Side-chain swaps in an antibody Fv modelled against a Bacteroidota lipocalin-like protein

The surface covered by the antibody Fv comprised a stretch of β-sheet and its adjoining loops on a lipocalin-like domain-containing protein from Bacteroidota. The strands mixed hydrophobic and charged side chains, while the loops were largely polar.

Target sequence: MKKITKIGALALSILLTVLLWRCTDADEDHVHNTNTISQMICKAQHGASEFRGEIMEYDKNGNLVSGDFTQEEVEGGYGLVLFAISKSLENDVDLTNIYLTATVTYDEIITPSLSGRHNITGDGIIMTVKSGVGTTRQYRVRGYYE

Starting Fv: VH: EVQLVESGGGLVKPGGSLKLSCTASGFTFDDFNMSWVRQTPEKRLEWVAFINPLGDNTYYPDTVKGRFTISRDNAENTLYLQMSSLKSEDTAIYYCARDADLSLDYWGLGTTLTVSS VL: DIQMTQSPSSLSASLGGRVTITCKASQDIKKGVAWYQHKPGKGPRLLIHYASILAPGIPSRFSGSGSGRDYSFSISNLEPEDVATYYCLQHYRNRSFGAGTKLELK

Predicted structure:
């Protein structure tokens, strides 16, 4: 649930009380248990084209979770990101040398850094997403030509 | 090259126990889920056990739940299947399989269990 | 449990020909289907996963398609090494296999 709270004209009059509440609210407002990604994009070294990965989420029993899901449904599981690149682009899109970006919702941290170039052929790479509360989820990221 | 090598099959009487092993090489073993699959004498393939990379989540179909235990030793790159209370219908070739990417993408050659009086 | 109904149980076809094997799932499996080749004395070999994706090293004469409950697998330009038993696997919810299709050459 996204809560967008506009702080209106009361913000200045509550400033003194907010300093006391900030100490009590810090852990609640900015610590989230989610460790999933919402999108992953790959981009070739040359050209402007971007490709969206298909994300599959598995629960702790290795069963695919479909549709909207809660963190409880995916906790203890893993993710898979597949990039299907047209074989006609094989000479233009080098999956052994690709840029990656991922989108997270809250305060998740991704390790290792996705900066630089990656080889996502073969078994691909492992990307670990850590929640604000410290729980982790691994994603395997792979690309192939179809 | 990915290799999976099963061992420990044999002949066992009903009610007996046996532990299968599978050694893995050519990939980072502790990055992958693993499964055991068996092929019955009727040539049916049946999945019998799943384990996650850390080894702390396992799952079984009802046909073997409570009798079979999957485990792994990531330091030794080895997968196990402990089988107990064996029945004649457990007679099969048992395969170790890497469980990845909406598939069982690499399999061993299998090891044979025969449960007979 | 998701049941996979595989058809036909056996096939006979000529070299250079084309065959098609089908699997129908008891519910929508979201393309969570894989296809395997199995020869005596060997482990199964992955040919296709996610309904249509060729596994590494698999020639393009193998193909797969489908969605929902209905999936197909085809071999074109049949070669002698294609003599095998073929299985579908659903990997969407647990794992369950079709009964297999034995392919022979005429």
């Amino acid at each position: 649930m996204k809560k967008i709270t506009k702080i209106g004209a009361l913000a200045l009059s509550i400033l003194l009380t907010v300093l006391l509440w900030r100490c009590t609210d810090a852990d609640e407002d900015h610590v989230h248990n989610t460790n999933t990604i919402s999108q992953m994009i790959c981009k070739a070294q040359h050209g402007a084209s971007e490709f969206r990965g298909e994300i599959m989420e598995y629960d702790k029993n290795g069963n695919l979770v479909s549709g909207d899901f809660t963190q409880e449904e995916v906790e203890g599981g893993y993710g898979l990101v597949l990039f299907a690149i047209s074989k006609s682009l094989e000479n233009d899109v080098d999956l052994t040398n690709i840029y990656l970006t991922a989108t997270v919702t809250y305060d998740e941290i991704i390790t290792p850094s996705l900066s630089g170039r990656h080889n996502i052929t073969g078994d691909g790479i492992i990307m670990t997403v850590k929640s604000g509360v410290g729980t982790t989820r691994q994603y395997r990221v792979r690309g192939y030509y179809e | 090259e990915v290799q999976l090598v099963e061992s420990g099959g044999g002949l066992v009487k009903p009610g007996g126990s046996l532990k299968l092993s599978c050694t893995a090489s050519g990939f980072t073993f502790d990055d992958f889920n693993m499964s055991w699959v068996r092929q019955t004498p009727e040539k049916r393939l049946e999945w019998v056990a799943f384990i996650n990379p850390l080894g702390d989540n396992t799952y079984y179909p009802d046909t073997v739940k409570g009798r079979f235990t999957i485990s792994r030793d990531n330091a030794e790159n080895t997968l196990y299947l402990q089988m107990s209370s064996l029945k004649s219908e457990d007679t099969a070739i048992y395969y170790c399989a890497r469980d990845a990417d909406l598939s069982l993408d690499y399999w061993g050659l299998g090891t044979t269990l025969t449960v007979s009086s | 449990d998701i049941q996979m109904t595989q058809s036909p149980s056996s096939l006979s076809a000529s070299l250079g020909g084309r065959v098609t094997i089908t699997c129908k799932a008891s519910q929508d499996i979201k393309k969570g289907v894989a296809w395997y080749q199995h020869k005596p004395g060997k482990g199964p070999r992955l040919l296709i996963h996610y309904a249509s994706i060729l596994a590494p090293g698999i020639p393009s004469r193998f193909s797969g398609s489908g969605s929902g409950r209905d999936y197909s697998f085809s071999i074109s330009n049949l070669e002698p090494e294609d003599v095998a038993t073929y299985y579908c696997l659903q990997h969407y919810r647990n794992r369950s296999f079709g009964a297999g299709t034995k392919l022979e050459l005429k």

All structures were predicted, and every outcome was computed from them rather than measured. Numbering runs sequentially along each chain, following no antibody scheme. Antibody residues are marked heavy or light, and all others belong to the target. Each variant was compared with the parent sequence, the best design up to that point.

1. Heavy F50Y was combined with light R95N. The phenylalanine had rested against target N61 and G62, and the arginine had hydrogen-bonded to the G62 backbone. The variant was predicted to bind worse. Tyrosine kept the ring contacts, but asparagine, probably too short, made no stable contact. Heavy D101 also switched its salt bridge from target R142 to R140.

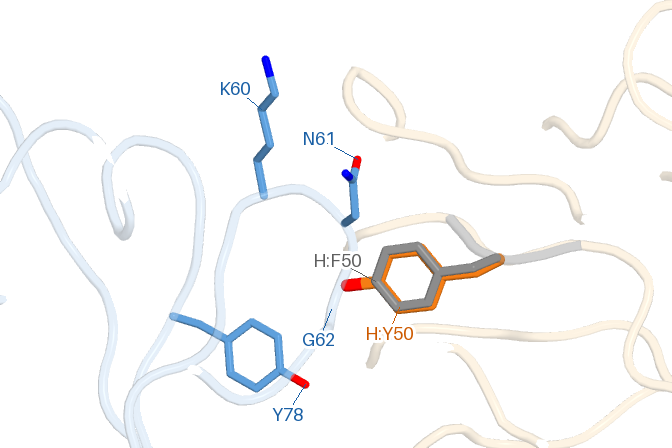
Heavy F50Y, with the old side chain gray, the new one orange, and target K60, N61, G62 and Y78 blue. In every panel, a dashed line is a polar contact in that particular model; the text goes by what most predictions agree on, which may be fewer bonds.

2. Heavy R98Y and light R95Y replaced two arginines, the first salt-bridged to target D123 and the second bonded to the G62 backbone. Predicted affinity was far lower. The complex could not be modelled reliably, so the loss of both polar anchors was only a plausible explanation.

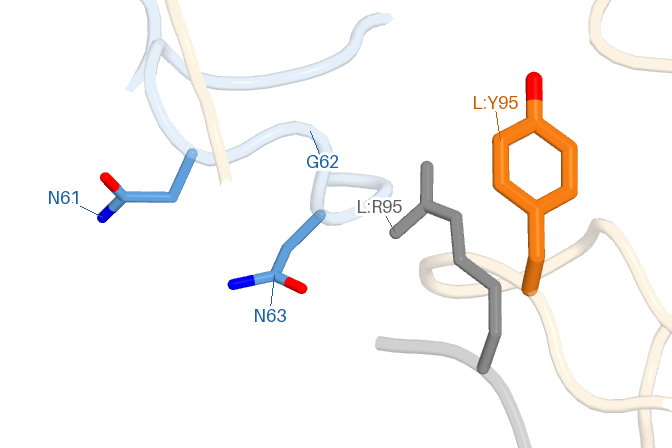
Light R95Y beside target N61, G62 and N63.

3. Light R95S alone replaced the arginine that bonded to target G62. It underperformed in silico. Serine found no lasting partner, and heavy D101 again traded target R142 for R140. This isolated swap suggested that arginine's reach to the loop backbone helped to seat the wider interface.

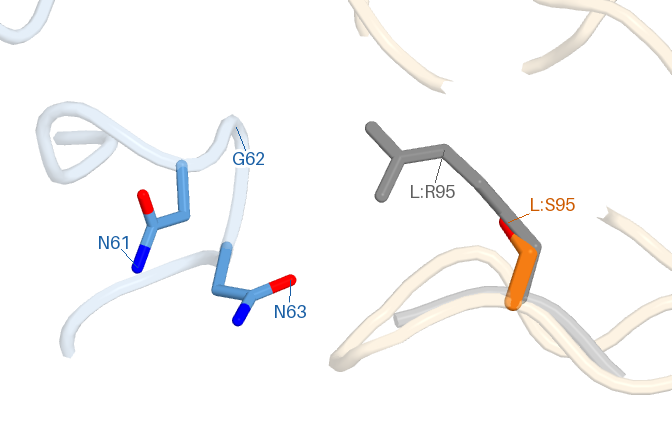
Light R95S with target N61, G62 and N63.

4. Heavy R98G and heavy D105N changed the partner of target D123 and an aspartate that grazed R142. The calculation strongly disfavored the pair. No trustworthy binding geometry emerged. Glycine could not supply the salt bridge and may have loosened CDR-H3, but the two swaps were not separated.

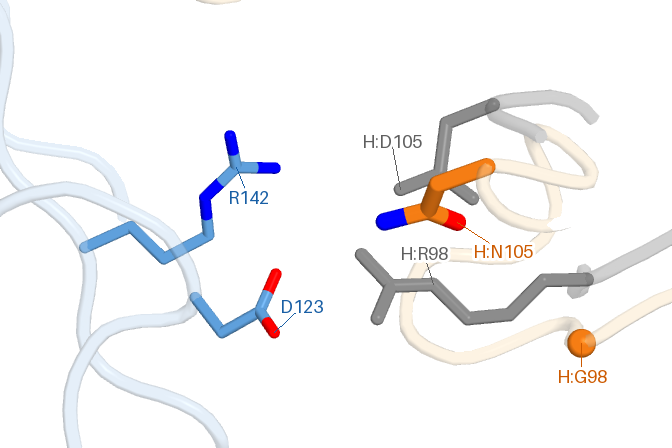
Heavy R98G and heavy D105N near target D123 and R142.

5. Light P56I, at a proline in marginal contact with target R142, accompanied light R95Y, at the arginine bonded to G62. The variant was predicted to bind far worse, and its placement on the target was uncertain. Both variants carrying this tyrosine behaved alike, suggesting that the ring fitted poorly, although each included a second swap.

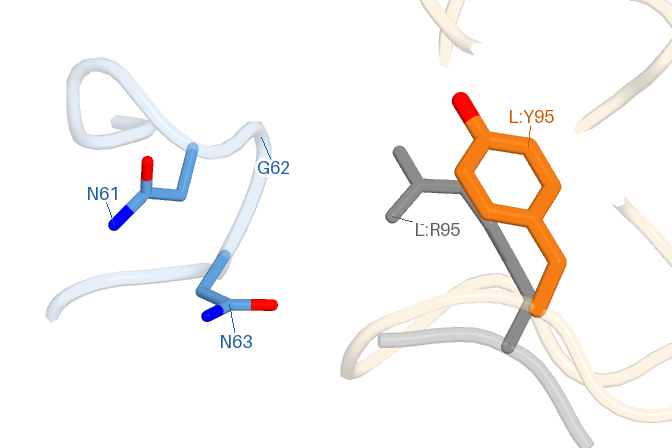
Light R95Y alongside target loop residues N61, G62 and N63.

6. Heavy F32Y and heavy T58I altered a ring lying against target R140 and a threonine that brushed N61. Together they were predicted to be very harmful. Without a dependable model of the complex, the loss could be traced to neither the added hydroxyl nor the isoleucine.

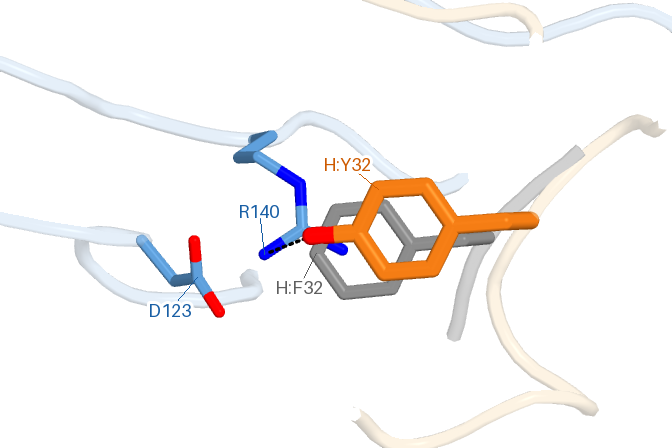
Heavy F32Y with target D123 and R140.

7. Heavy F27L was paired with heavy N57L. The phenylalanine had scarcely reached target D123, while the asparagine had leaned on K60. Predicted affinity was lower. Heavy L57 still met K60, but heavy L27 had no consistent contact, and heavy F50 parted from N61. New contacts with target Y144, from heavy D101 and light H49, apparently did not compensate.

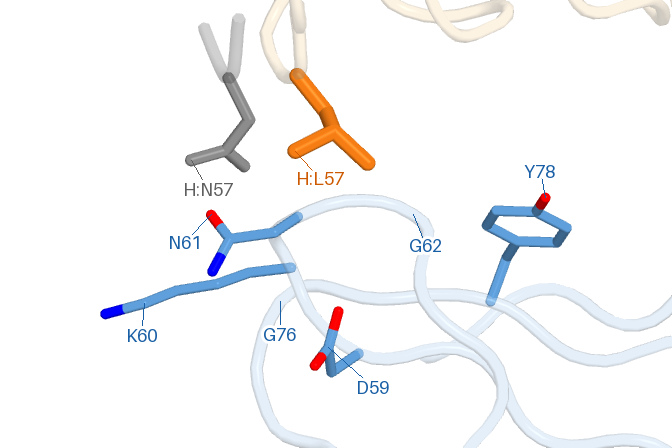
Heavy N57L among target K60, N61, G76 and their neighbors.

8. Heavy F50I and heavy N57V replaced the ring against target N61 and G62 and the amide against K60. The variant underperformed by a wide margin in silico. Valine retained the K60 contact, whereas isoleucine only skimmed N61. A flat ring probably covered this glycine-containing loop better than a branched side chain could, though the valine may have contributed.

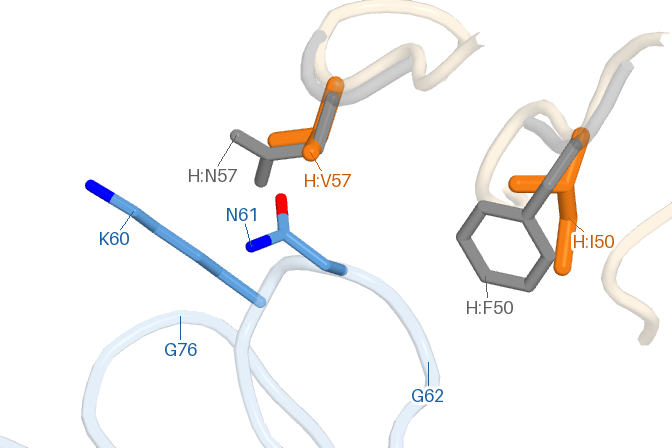
Heavy F50I and heavy N57V with target K60, N61, G62 and G76.

9. Heavy D31N neutralized a residue whose backbone hydrogen-bonded to target R140. The swap was predicted to be harmless, with no clear gain, and was not retained. The bond persisted, consistent with a main-chain interaction that did not need the negative charge.

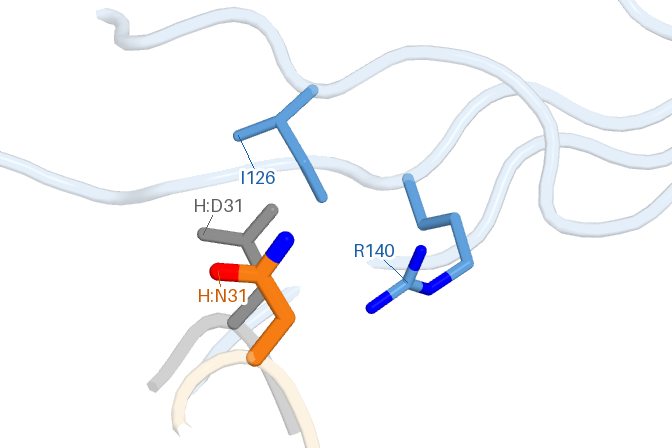
Heavy D31N near target I126 and R140.

10. Heavy L102R replaced a leucine nestled against target M56 and Y58. Predicted affinity was much lower. Arginine reached the same residues, but heavy N33 lost its hydrogen bond to Y78. The likely cost was placing a charge on a hydrophobic part of the sheet.

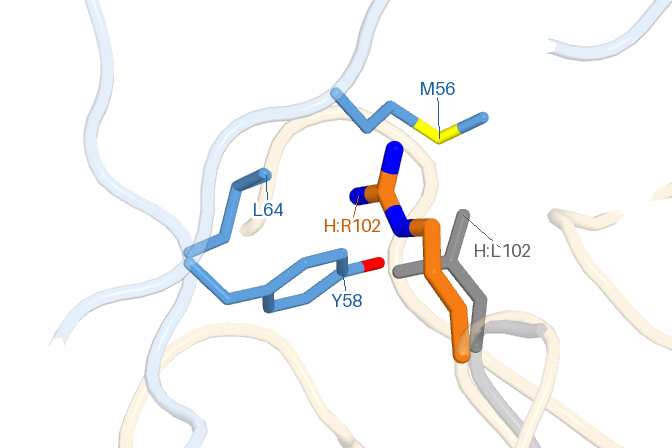
Heavy L102R with target M56, Y58 and L64.

11. Light Y92K replaced a tyrosine that lay against target L64, shared a main-chain hydrogen bond with it, and also bonded to S66. The variant was predicted to bind better and became the parent sequence. Lysine preserved both L64 interactions and gave up the S66 bond, which therefore seemed dispensable. The contacts did not explain the gain.

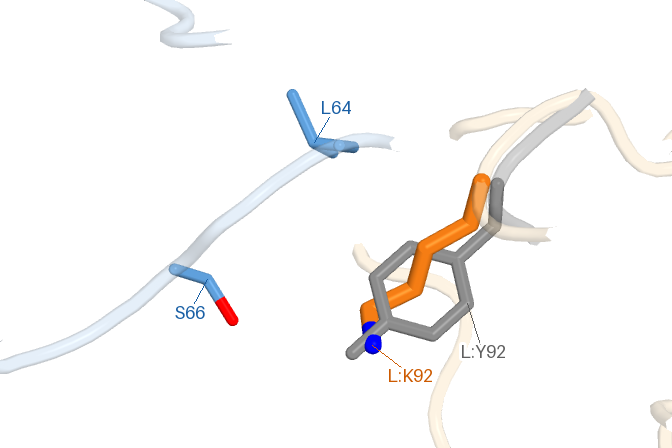
Light Y92K beside target L64 and S66.

12. Heavy Y59L, made on this new parent sequence, exchanged a ring resting on target N61. The calculation disfavored it. Leucine still touched N61, and light K30 gained contact with S66. A purely aliphatic side chain may have been a poorer neighbor for the target's amide.

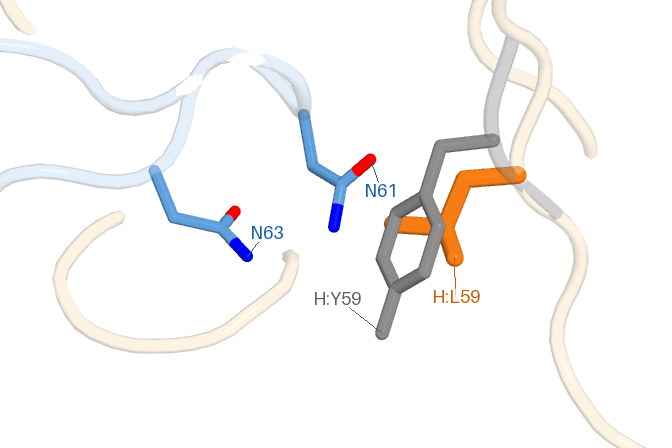
Heavy Y59L with target N61 and N63.

13. Heavy Y59Q replaced the same tyrosine against target N61. Predicted affinity was essentially unchanged, and the tyrosine was kept. Glutamine maintained the contact and added a hydrogen bond to N61, while light N94 lost one to N63. Set beside the leucine result, this suggested that polar character mattered more here than aromaticity.

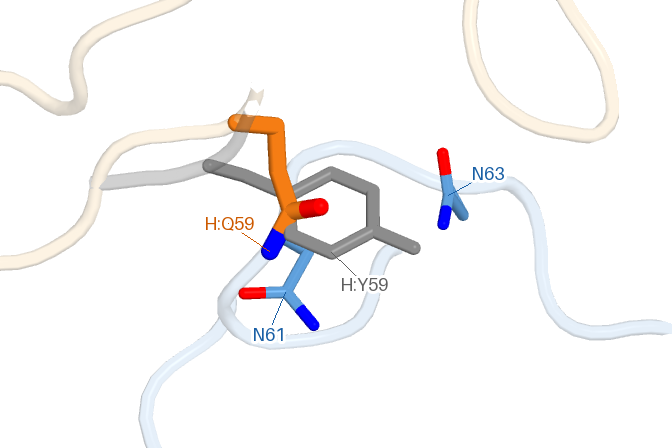
Heavy Y59Q with target N61 and N63.

14. Heavy D31W and heavy N57D changed the residue bonded through its backbone to target R140 and the one lying against K60. The pair was predicted to be harmful. Tryptophan settled against D123 and I126 without that backbone bond, and aspartate only grazed K60 and G76, forming no salt bridge. These losses apparently outweighed new bonds from heavy D101 to R140 and from light K92 to L64.

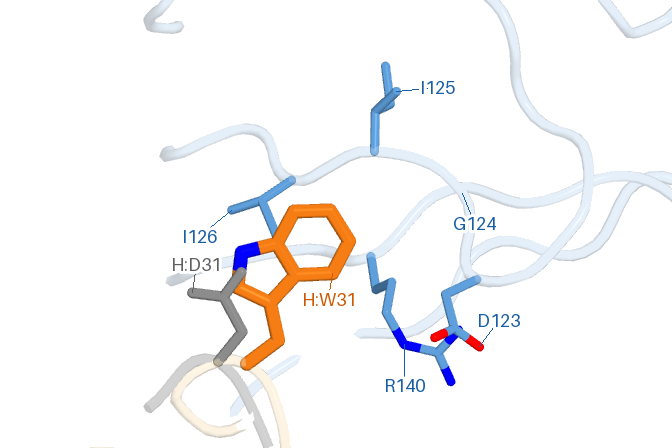
Heavy D31W near target D123, I126 and R140.

15. Heavy F50N, at the ring covering target N61 and G62, was combined with light R93F, at an arginine then only just touching N63. The variant underperformed in silico. The new phenylalanine sat more closely against N63, but asparagine hardly reached N61, and heavy N33 lost its bond to Y78. Reduced coverage of the loop was a likely cause, as in variant 8, although neither case isolated it.

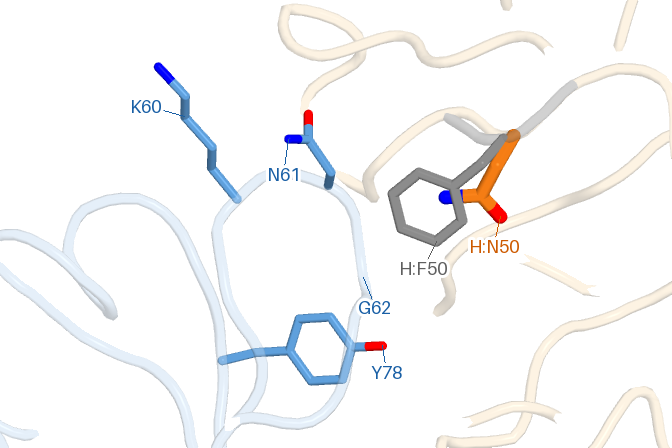
Heavy F50N with target K60, N61, G62 and Y78.

16. Heavy N52Q and heavy A100M lengthened two residues that had lacked stable target contacts. The variant outperformed the parent sequence in silico and replaced it. Glutamine hydrogen-bonded to the backbones of target K60 and G76 and lay against Y78, while methionine met D123, R140 and R142. Target Y78 also gained contact with heavy F50 and lost its bond to heavy N33. Both longer side chains plausibly filled gaps, but their separate contributions were unknown.

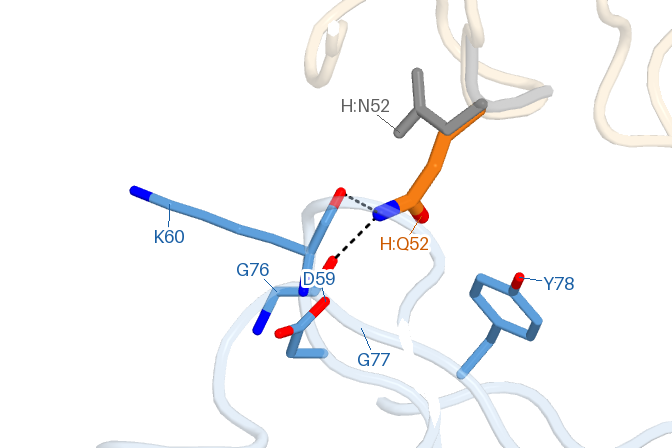
Heavy N52Q among target K60, G76, Y78 and their neighbors.

The best design overall carried light Y92K, heavy N52Q and heavy A100M. It was predicted to bind far better than the starting Fv, and its interface was modelled with confidence.

Final Fv: VH: EVQLVESGGGLVKPGGSLKLSCTASGFTFDDFNMSWVRQTPEKRLEWVAFIQPLGDNTYYPDTVKGRFTISRDNAENTLYLQMSSLKSEDTAIYYCARDMDLSLDYWGLGTTLTVSS VL: DIQMTQSPSSLSASLGGRVTITCKASQDIKKGVAWYQHKPGKGPRLLIHYASILAPGIPSRFSGSGSGRDYSFSISNLEPEDVATYYCLQHKRNRSFGAGTKLELK

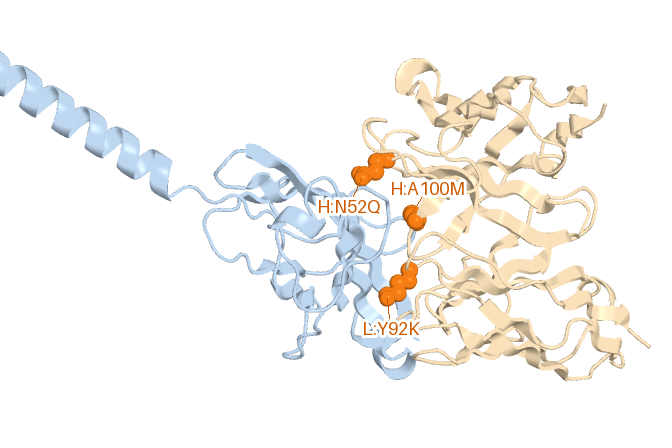
The final complex, with the target pale blue, the Fv pale orange, and side chains differing from the start as orange spheres.

Along the target loop from K60 to L64, the predictions favored backbone hydrogen bonds and close coverage. This meant a long arginine at light 95 reaching G62, a phenylalanine at heavy 50, and tyrosine or glutamine at heavy 59. Lysine was preferred to tyrosine at light 92, with the main-chain bond to L64 intact. On the sheet, hydrophobic heavy L102 suited target M56 and Y58. Around target D123, R140 and R142, the favored design kept heavy F32 and the salt bridges of heavy R98 and heavy D101, while heavy 31 accepted either aspartate or asparagine. Added reach from glutamine at heavy 52 and methionine at heavy 100 was favored as a pair.

The predictions argued most directly against a short side chain at light 95, arginine at heavy 102 and leucine at heavy 59. On the weaker evidence of paired swaps, they also disfavored removing the ring at heavy 50, placing tyrosine at light 95, and replacing heavy F32, heavy N57 or heavy R98.